# Mutational analysis of an antibody Fv against a DUF4440 protein

The target was a DUF4440 domain-containing protein from Burkholderiaceae.

Target sequence: MNEADVQQEVIRLEQARCRALIEADIGSLEKLVSDDVVHVHANGKTDDKAAYLSMVEKQIRFLEASRQELDVRVYGDAAIATGRLDQVIELKQTAQRINMHVMTTQVWVKRDAIWQQVSQSQCQIGGFDLDTQLVGNPRH

Starting Fv, with heavy (HC) and light (LC) chains each numbered sequentially: VH: EVQLVESGGGLVQPGGSLRLSCAASGFTIGSAIMHWVRQAPGKGLEWVASIVAILGYSYYADSVKGRFTISADTSKNTAYLQMNSLRAEDTAVYYCARSQHLSLLYWGQGTLVTVSS VL: DIQMTQSPSSLSASVGDRVTITCRASQRDRGNYVLAWYQQKPGKAPKLLIYSNDKRASGVPSRFSGSRSGTDFTLTISSLQPEDFATYYCQQITKKFIITFGQGTKVEIK

Co-folded model of the target and the binder:
């Protein structure tokens, strides 16, 4: 697999991860993230795989998750993906929505011919926005 | 059934530190935005800090930024306010609250912090 | 720089009166906030009355209503009752998680 093929595969997997978040597809997320994953939030809070999957299953609904530009650099059986991620989440307990804009750095590793995410770190692009638009009112 | 119970208030000297706790029951704080609001004696309400507990993102009023830290321990279902470099003007009753519908629906009964020589 | 200007700062009224309290947000952050109203009795935590500008919280009597016109927000008590002696606060939250309260309106019953 040449470098361009790996770059395209990592982009496809990240798009699959974003889709799995929106669909709350825990089975796909289990395959996409490694058992030793470290998910670092923009404030430095870290989650292991169990916490990450529990967040998606029980705590947060992902309404949007989109990539605009994703730069993938290949280092043998590792790839580093850097780019902007825009997300809209809803807190399940209170139905409050938050618009999240981050720059991410991810590490993907190939083991047994399978690429999995082993790390994601996030840095805020400005502050996060609380959705204050009332139900039925268009966003201006 | 939702309850918020603040603790940790007391008398402290200027420049001192104090940690407040907000024990939650009847809901999981990981799915909520938690807040601290204070009220100086005879004065109005002043927002202090907020945290999106599951993500750990926190926001502060300018008057406390750099001195106070809000945190959450989802395993204990508890939010905290670490107050450092305390000043006389920080004297207040401190309320813990949980938002819903972008409003503070649930409130604790408050804990008094007195900063005095 | 969001400010909430609440008026009047105090009022005195009789049981049965219609009472109106006004809260004005600064115009610098149009449309990026939601207003709530709280009642607070001495020695007690505030109680949410109105959320999302005009929606009554559960258990709040129908004599309480809220409305919004631009940056002007109004709490109305259609027929004041003896238990309505309290201080009332408006509150907004911005998209940047900034919460601002009005300075309060003390309602005294004659």
């Amino acid at each position: 697999m040449n470098e361009a093929d790996v770059q395209q595969e990592v982009i496809r997997l990240e798009q699959a991860r974003c889709r799995a978040l929106i669909e709350a597809d825990i089975g796909s997320l289990e395959k996409l993230v490694s058992d030793d994953v470290v998910h670092v939030h923009a404030n430095g809070k870290t989650d292991d795989k169990a916490a990450y999957l529990s967040m998606v299953e029980k705590q947060i609904r992902f309404l949007e998750a989109s990539r605009q530009e994703l730069d993938v650099r290949v280092y043998g059986d590792a790839a580093i993906a850097t780019g902007r991620l825009d997300q809209v989440i809803e807190l399940k307990q209170t139905a409050q929505r938050i618009n999240m804009h981050v720059m991410t750095t991810q590490v993907w590793v190939k083991r047994d011919a399978i690429w999995q995410q082993v790390s994601q770190s996030q840095c805020q692009i400005g502050g996060f926005d609380l959705d204050t638009q009332l139900v039925g009112n268009p966003r201006h | 059934e939702v309850q918020l119970v603040e603790s940790g208030g007391g008398l402290v000297q200027p420049g001192g530190s104090l940690r407040l706790s907000c024990a939650a029951s009847g809901f999981t704080i990981g799915s909520a935005i938690m807040h601290w609001v204070r009220q100086a004696p005879g004065k109005g309400l002043e927002w202090v800090a907020s945290i999106v507990a599951i993500l750990g993102y926190s926001y502060y009023a300018d008057s406390v930024k750099g001195r106070f830290t809000i945190s959450a321990d989802t395993s204990k279902n508890t939010a905290y306010l670490q107050m450092n470099s305390l000043r006389a003007e920080d004297t207040a009753v401190y309320y813990c609250a949980r938002s819903q519908h972008l409003s503070l629906l649930y409130w604790g009964q408050g804990t008094l912090v007195t900063v005095s020589s | 720089d969001i400010q909430m200007t609440q008026s009047p700062s105090s009022l005195s009224a009789s049981v049965g009166d219609r009472v109106t309290i006004t809260c004005r947000a600064s115009q610098r952050d149009r449309g990026n906030y939601v207003l709530a109203w709280y009642q607070q009795k001495p020695g007690k935590a505030p109680k949410l009355l109105i959320y999302s500008n005009d929606k009554r919280a559960s258990g709040v009597p129908s004599r309480f209503s809220g409305s919004r016109s631009g940056t002007d927000f109004t709490l109305t008590i259609s027929s004041l009752q003896p238990e309505d002696f309290a201080t009332y606060y408006c509150q907004q939250i911005t998209k940047k998680f900034i919460i601002t309260f009005g300075q309060g309106t003390k309602v005294e019953i004659k």

All structures and binding changes were predicted computationally rather than measured.

## The CDR3 loops and CDR-H2

The starting Fv was the first template, the best design so far, and received HC S99T and L102Y. HC S99 had hydrogen-bonded to target Q96, while HC L102 lay against target L130 and T132. The mutant was predicted to bind less tightly than the template. The threonine touched Q96 without a hydrogen bond, and the tyrosine bonded to the backbone of target R97 and D131. Bonds to target Q59 and K45 disappeared elsewhere, suggesting that the local gains came at a cost to the overall fit.

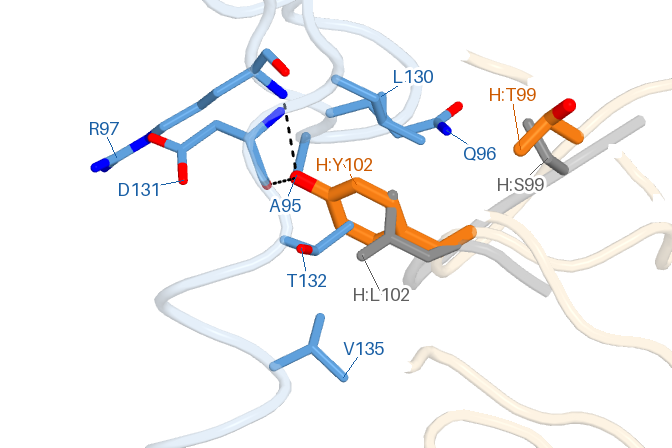
HC L102Y and S99T near target Q96, R97, L130 and D131, with old side chains in gray, new ones in orange and target residues in blue. Each close-up shows one of several predicted models, with close polar atoms joined by dashes; only those that persist from model to model count as bonds in the text.

The next mutant combined HC Y57L and S99R with LC I93L. HC Y57 had contacted target H41, A42, N43, M100 and F128, HC S99 target Q96, and LC I93 target L130. Relative to the template, this mutant was expected to bind far worse. HC L57 retained only F128, the arginine made little contact, and LC L93 stayed on L130. An arginine without a charged partner may have been costly, although its effect was not isolated.

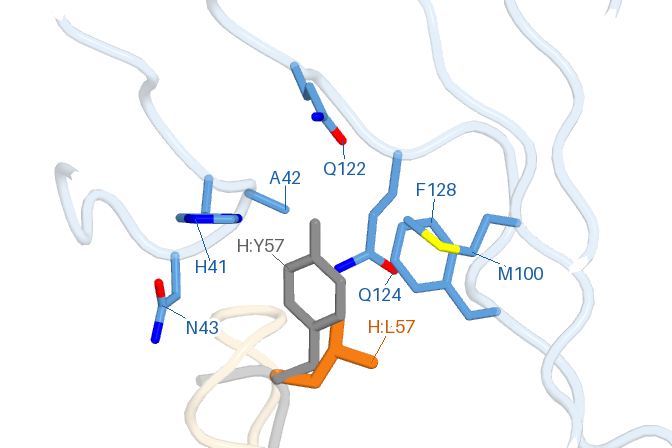
HC Y57L among target H41, A42, N43, M100 and F128.

HC S99A and Q100Y were then joined with LC I93W. The serine had bonded to target Q96, the glutamine had grazed target T94 and Q96, and the isoleucine had rested on target L130. These changes decreased the predicted affinity. The alanine met T94, the tyrosine remained peripheral, and the tryptophan reached both Q96 and L130. The additions apparently did not offset losing the serine's hydrogen bond and the contact between LC V34 and target T132.

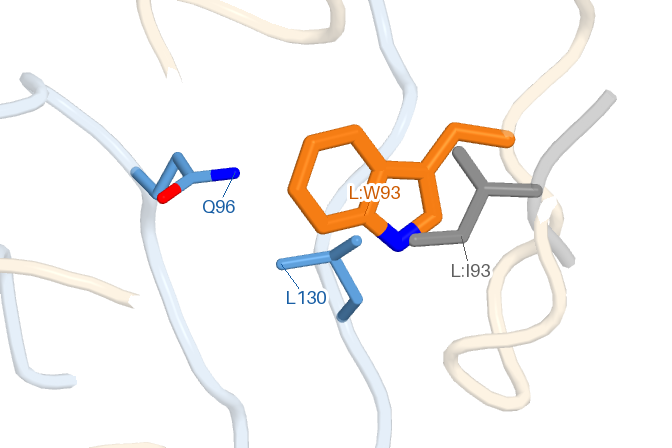
LC I93W beside target Q96 and L130.

## CDR-H1 and CDR-H2 around target Q59

HC G30R and L55Y replaced a glycine at the edge of target Q59 and a leucine that lay against target I60 and M100, its backbone bonded to target N43. The pair seemed to hurt modelled binding severely. No reliable binding geometry emerged, so new contacts could not be assigned. A rigid, hydroxyl-bearing ring may have fitted poorly into the leucine's nonpolar site.

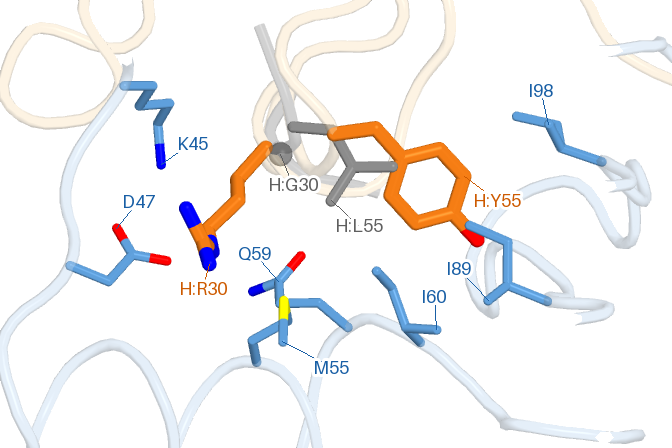
HC L55Y and G30R superimposed on the template's pose, near target D47, Q59, I60, I89 and I98.

HC G30R was also tried with LC G31F, the two glycines having only brushed target Q59 and T132, respectively. With these mutations, predicted binding got worse. The arginine formed a salt bridge with target D47 and a hydrogen bond to Q59, while the phenylalanine added almost nothing. HC S31 lost its own bonds to Q59, so the arginine may merely have traded one set of polar interactions for another.

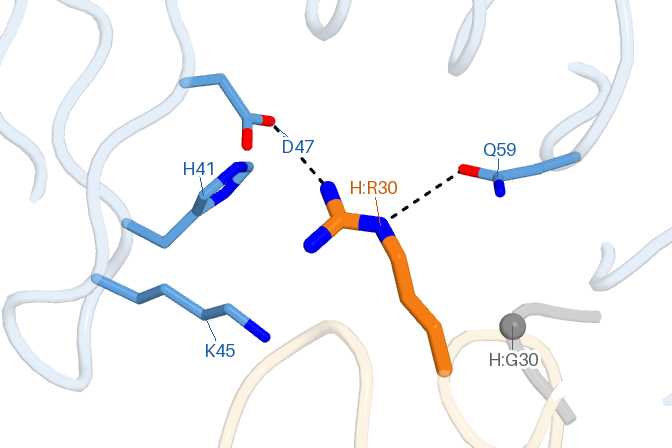
HC G30R with target H41, K45, D47 and Q59.

Another mutant carried HC Y57F, Y59L and L102R. HC Y57 had bonded to the backbone of target A42, HC Y59 had skimmed target F128, and HC L102 had covered target L130 and T132. The resulting complex was predicted to be less tight than the template's. The phenylalanine lacked the A42 bond, the new leucine met target G127 and F128, and the arginine bonded to the L130 backbone but left T132. Hydrogen bonds to target Q59 and K45 were lost, perhaps reflecting a less favorable seating of the heavy chain.

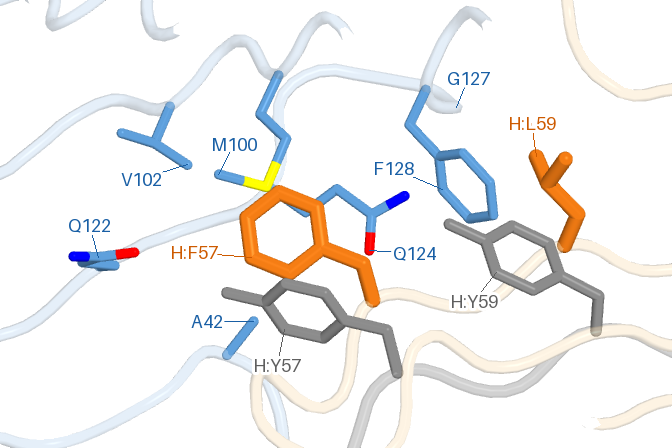
HC Y57F and Y59L near target A42, M100, Q124, G127 and F128.

HC G30L and S31T altered adjacent residues. The glycine had scarcely reached target Q59, whereas the serine bonded to it through both backbone and side chain and also touched target Q93. Compared with the template, the mutant was computed to bind far worse. The leucine found little to pack against, the threonine bonded to Q93 instead of Q59, and HC I54 lost its contacts with target K45 and Q59. Added bulk in CDR-H1 probably disturbed the neighboring loop.

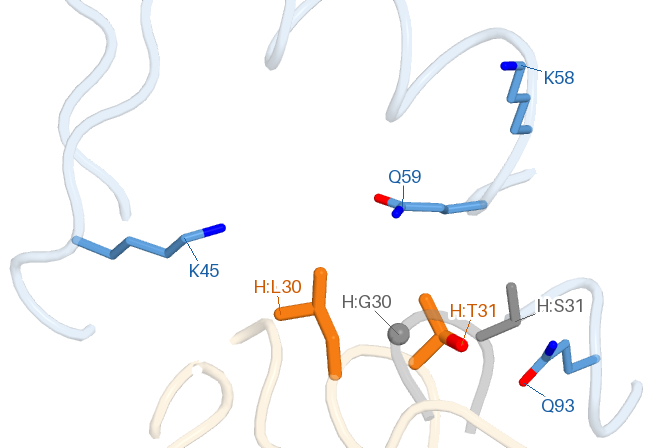
HC S31T and G30L with target K45, K58, Q59 and Q93.

## CDR-L3 and its heavy-chain neighbors

HC I33D and LC F97V changed an isoleucine resting on target L91 and a phenylalanine spanning target I98, D129 and L130. Together they sharply decreased the predicted affinity, and the Fv could not be placed with confidence. Either burying a carboxylate against leucine or shrinking the aromatic side chain could have undermined the hydrophobic contact.

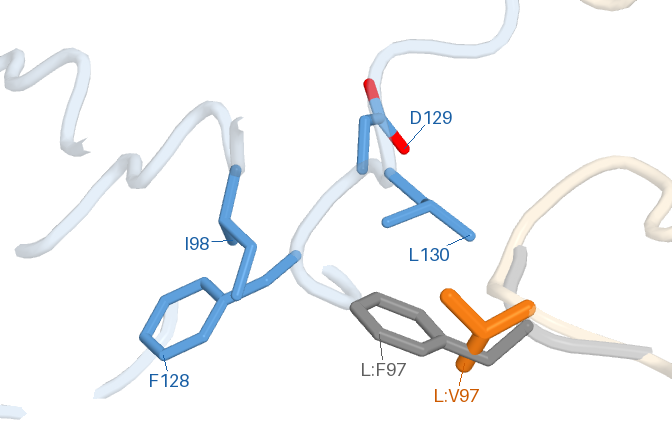
LC F97V overlaid on the template's pose, beside target I98, F128, D129 and L130.

LC F97L changed the same phenylalanine, this time alongside HC F27I, at a position that had hardly touched target Q93. The combination appeared to hurt computed binding. HC I27 gained contact with Q93, but LC L97 kept only target L130, giving up I98 and D129. The broad ring probably bridged these two target segments better than an aliphatic side chain could.

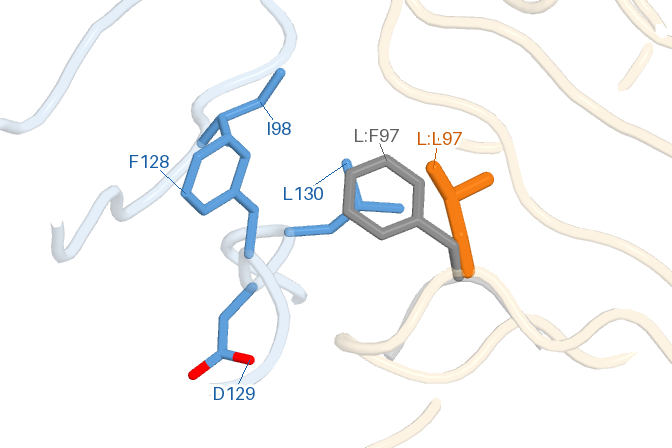
LC F97L against target I98, F128, D129 and L130.

HC Y57R was paired with LC K95V. The tyrosine had sat among target H41 to N43, M100 and F128, and the lysine had shared a backbone hydrogen bond with target L130. Here, predicted binding got much worse, and no dependable pose was obtained. A charge near M100 and F128 may have been unfavorable, or the β-branched valine may have distorted the backbone pairing.

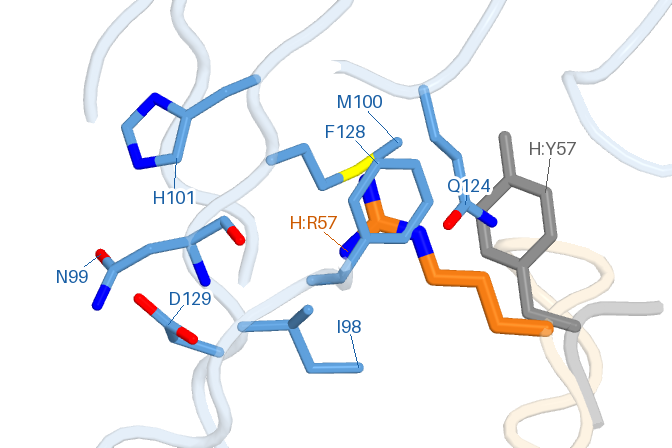
HC Y57R placed on the template's pose, near target I98, M100, Q124, F128 and D129.

## The heavy-chain loops across target I60, L91 and F128

HC G30S, A32V and I54V were introduced together. The glycine had lain marginally against target Q59, and the alanine against target L91 and T94. The isoleucine had contacted target Q59 and I60, with a backbone bond to target K45. This mutant was predicted to bind more tightly and became the template. HC V32 packed against target Q93 and T94, HC V54 touched target M55 as well as Q59 and I60, and HC S30 remained peripheral. Better packing plausibly outweighed the loss of the K45 bond and of the bonds from HC S31 to Q59, though no single mutation could be credited.

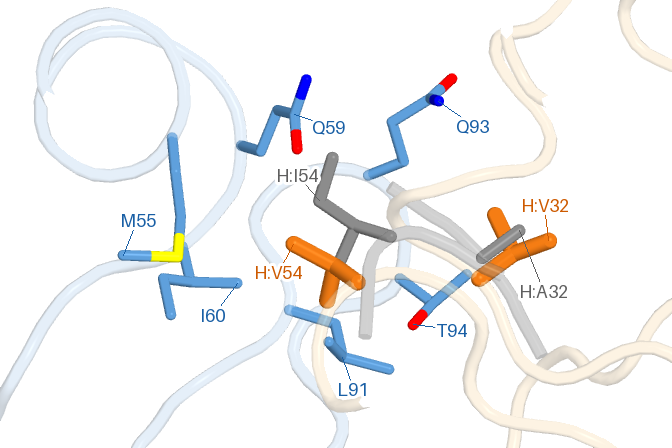
HC I54V and A32V with target M55, Q59, I60, Q93 and T94.

The new template received HC V52I and S58E. The valine had touched target L91 and I98, while the serine had no persistent partner. Relative to that template, the mutant was expected to bind better, and both mutations were carried forward. The isoleucine retained only L91, whereas the glutamate lay against target N43 and hydrogen-bonded to it. Its longer reach to the asparagine amide offered a likely explanation, but the mutations were not tested separately.

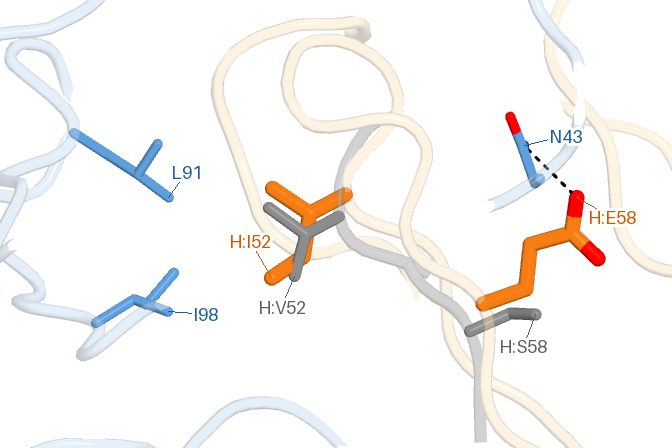
HC V52I and S58E with target N43, L91 and I98.

HC V32L and L102F enlarged two side chains, the first on target Q93 and T94 and the second on target L130 and T132. The changes greatly decreased the modelled affinity. HC L32 kept only T94, and although HC F102 added target Q96, the Fv shifted and HC L55 lost target I89 and I98. The larger residues may have pushed CDR-H2 away from part of its hydrophobic seat.

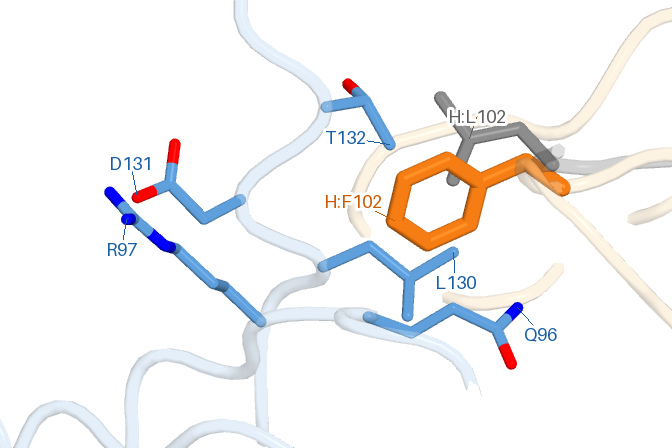
HC L102F near target Q96, L130 and T132.

HC Y57A and S99L followed. In the current template, the tyrosine contacted target Q124, G127 and F128 and bonded to the F128 backbone, while the serine only grazed target T94 and Q96. The pair seemed to help predicted binding, and the mutant became the template. The alanine retained F128 alone, the leucine made little contact, and HC S31 switched its hydrogen bond from target Q93 back to Q59. These contacts did not readily explain the gain, but the tyrosine was evidently dispensable in this background.

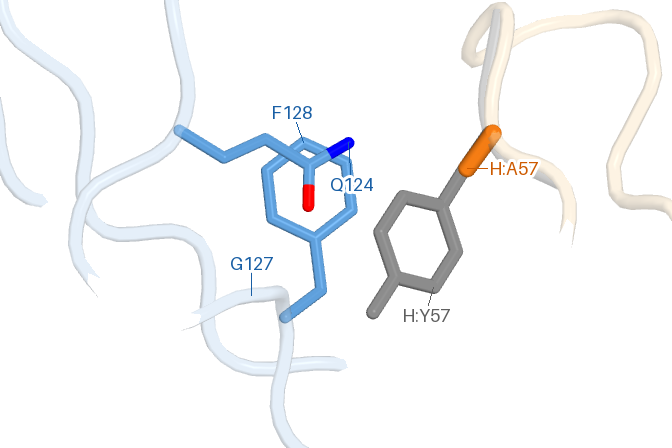
HC Y57A beside target Q124, G127 and F128.

## The tip of CDR-H2

HC A53Q, L55N and G56S made the loop tip more polar. The alanine had just reached target K45, the leucine now lay on target I98, M100 and F128, and the glycine's backbone bonded to that of target N43. The complex was predicted to be far weaker than the template's, with no trustworthy geometry. Asparagine probably suited the nonpolar patch poorly, and replacing glycine may also have strained the turn.

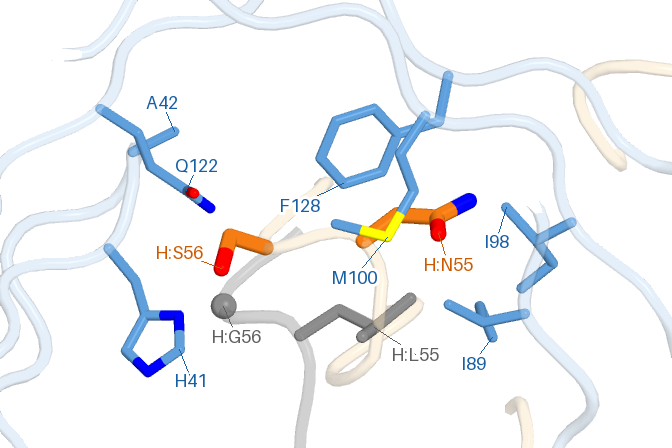
HC L55N and G56S superimposed on the template's pose, near target H41, A42, I98, M100 and F128.

HC G56L replaced the same glycine, together with LC V34I at a position touching target T132 and L134. For this pair, computed binding got much worse. The leucine kept a backbone bond to target N43 and added target H41 and K45, but LC I34 lost L134 and HC S31 lost its bond to target Q59. Extra volume at either site may have compromised the wider fit.

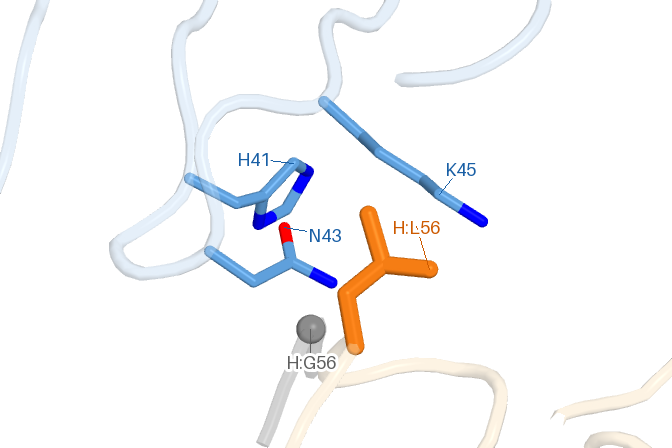
HC G56L with target H41, N43 and K45.

## The interface as a whole

The best design carried HC G30S, A32V, V52I, I54V, Y57A, S58E and S99L, with the light chain unchanged. It was predicted to bind far better than the starting Fv, through a confidently modelled interface.

Final sequence: VH: EVQLVESGGGLVQPGGSLRLSCAASGFTISSVIMHWVRQAPGKGLEWVASIIAVLGAEYYADSVKGRFTISADTSKNTAYLQMNSLRAEDTAVYYCARLQHLSLLYWGQGTLVTVSS VL: DIQMTQSPSSLSASVGDRVTITCRASQRDRGNYVLAWYQQKPGKAPKLLIYSNDKRASGVPSRFSGSRSGTDFTLTISSLQPEDFATYYCQQITKKFIITFGQGTKVEIK

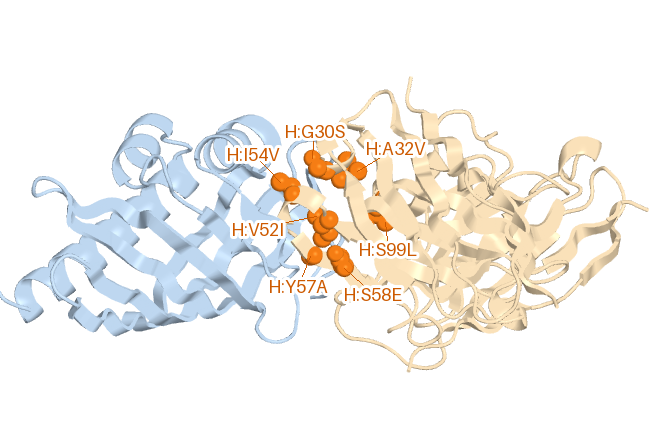
The final complex, with the target in pale blue, the binder in pale orange and side chains that differ from the start as orange spheres.

The predictions favored moderately sized aliphatic residues across the heavy-chain contact: HC V32 on target Q93 and T94, HC I33 and I52 on target L91, HC V54 on target M55 and I60, and HC L55 on target I98, M100 and F128. Hydrogen bonds bordered this surface, joining HC S30 and S31 to target Q59, HC E58 and the G56 backbone to target N43, and HC Q100 to target T94. Alanine sufficed at HC 57 when accompanied by leucine at HC 99.

Along the target loop from G126 to L134, the predictions favored the original residues. HC L102, LC I93 and the aromatic LC F97 surrounded target L130, LC K95 paired with its backbone, LC K96 formed a salt bridge with target D129, and LC V34 covered target T132 and L134.

The changes to avoid, each inferred from combined mutations, were large side chains at HC 30, anything bulkier than leucine at HC 102, polar or charged groups at HC 33 and 55, replacement of HC G56, and loss of the ring at LC 97. Overall, the predictions favored side chains that fitted the existing pose over larger ones that gained a local contact while disturbing others.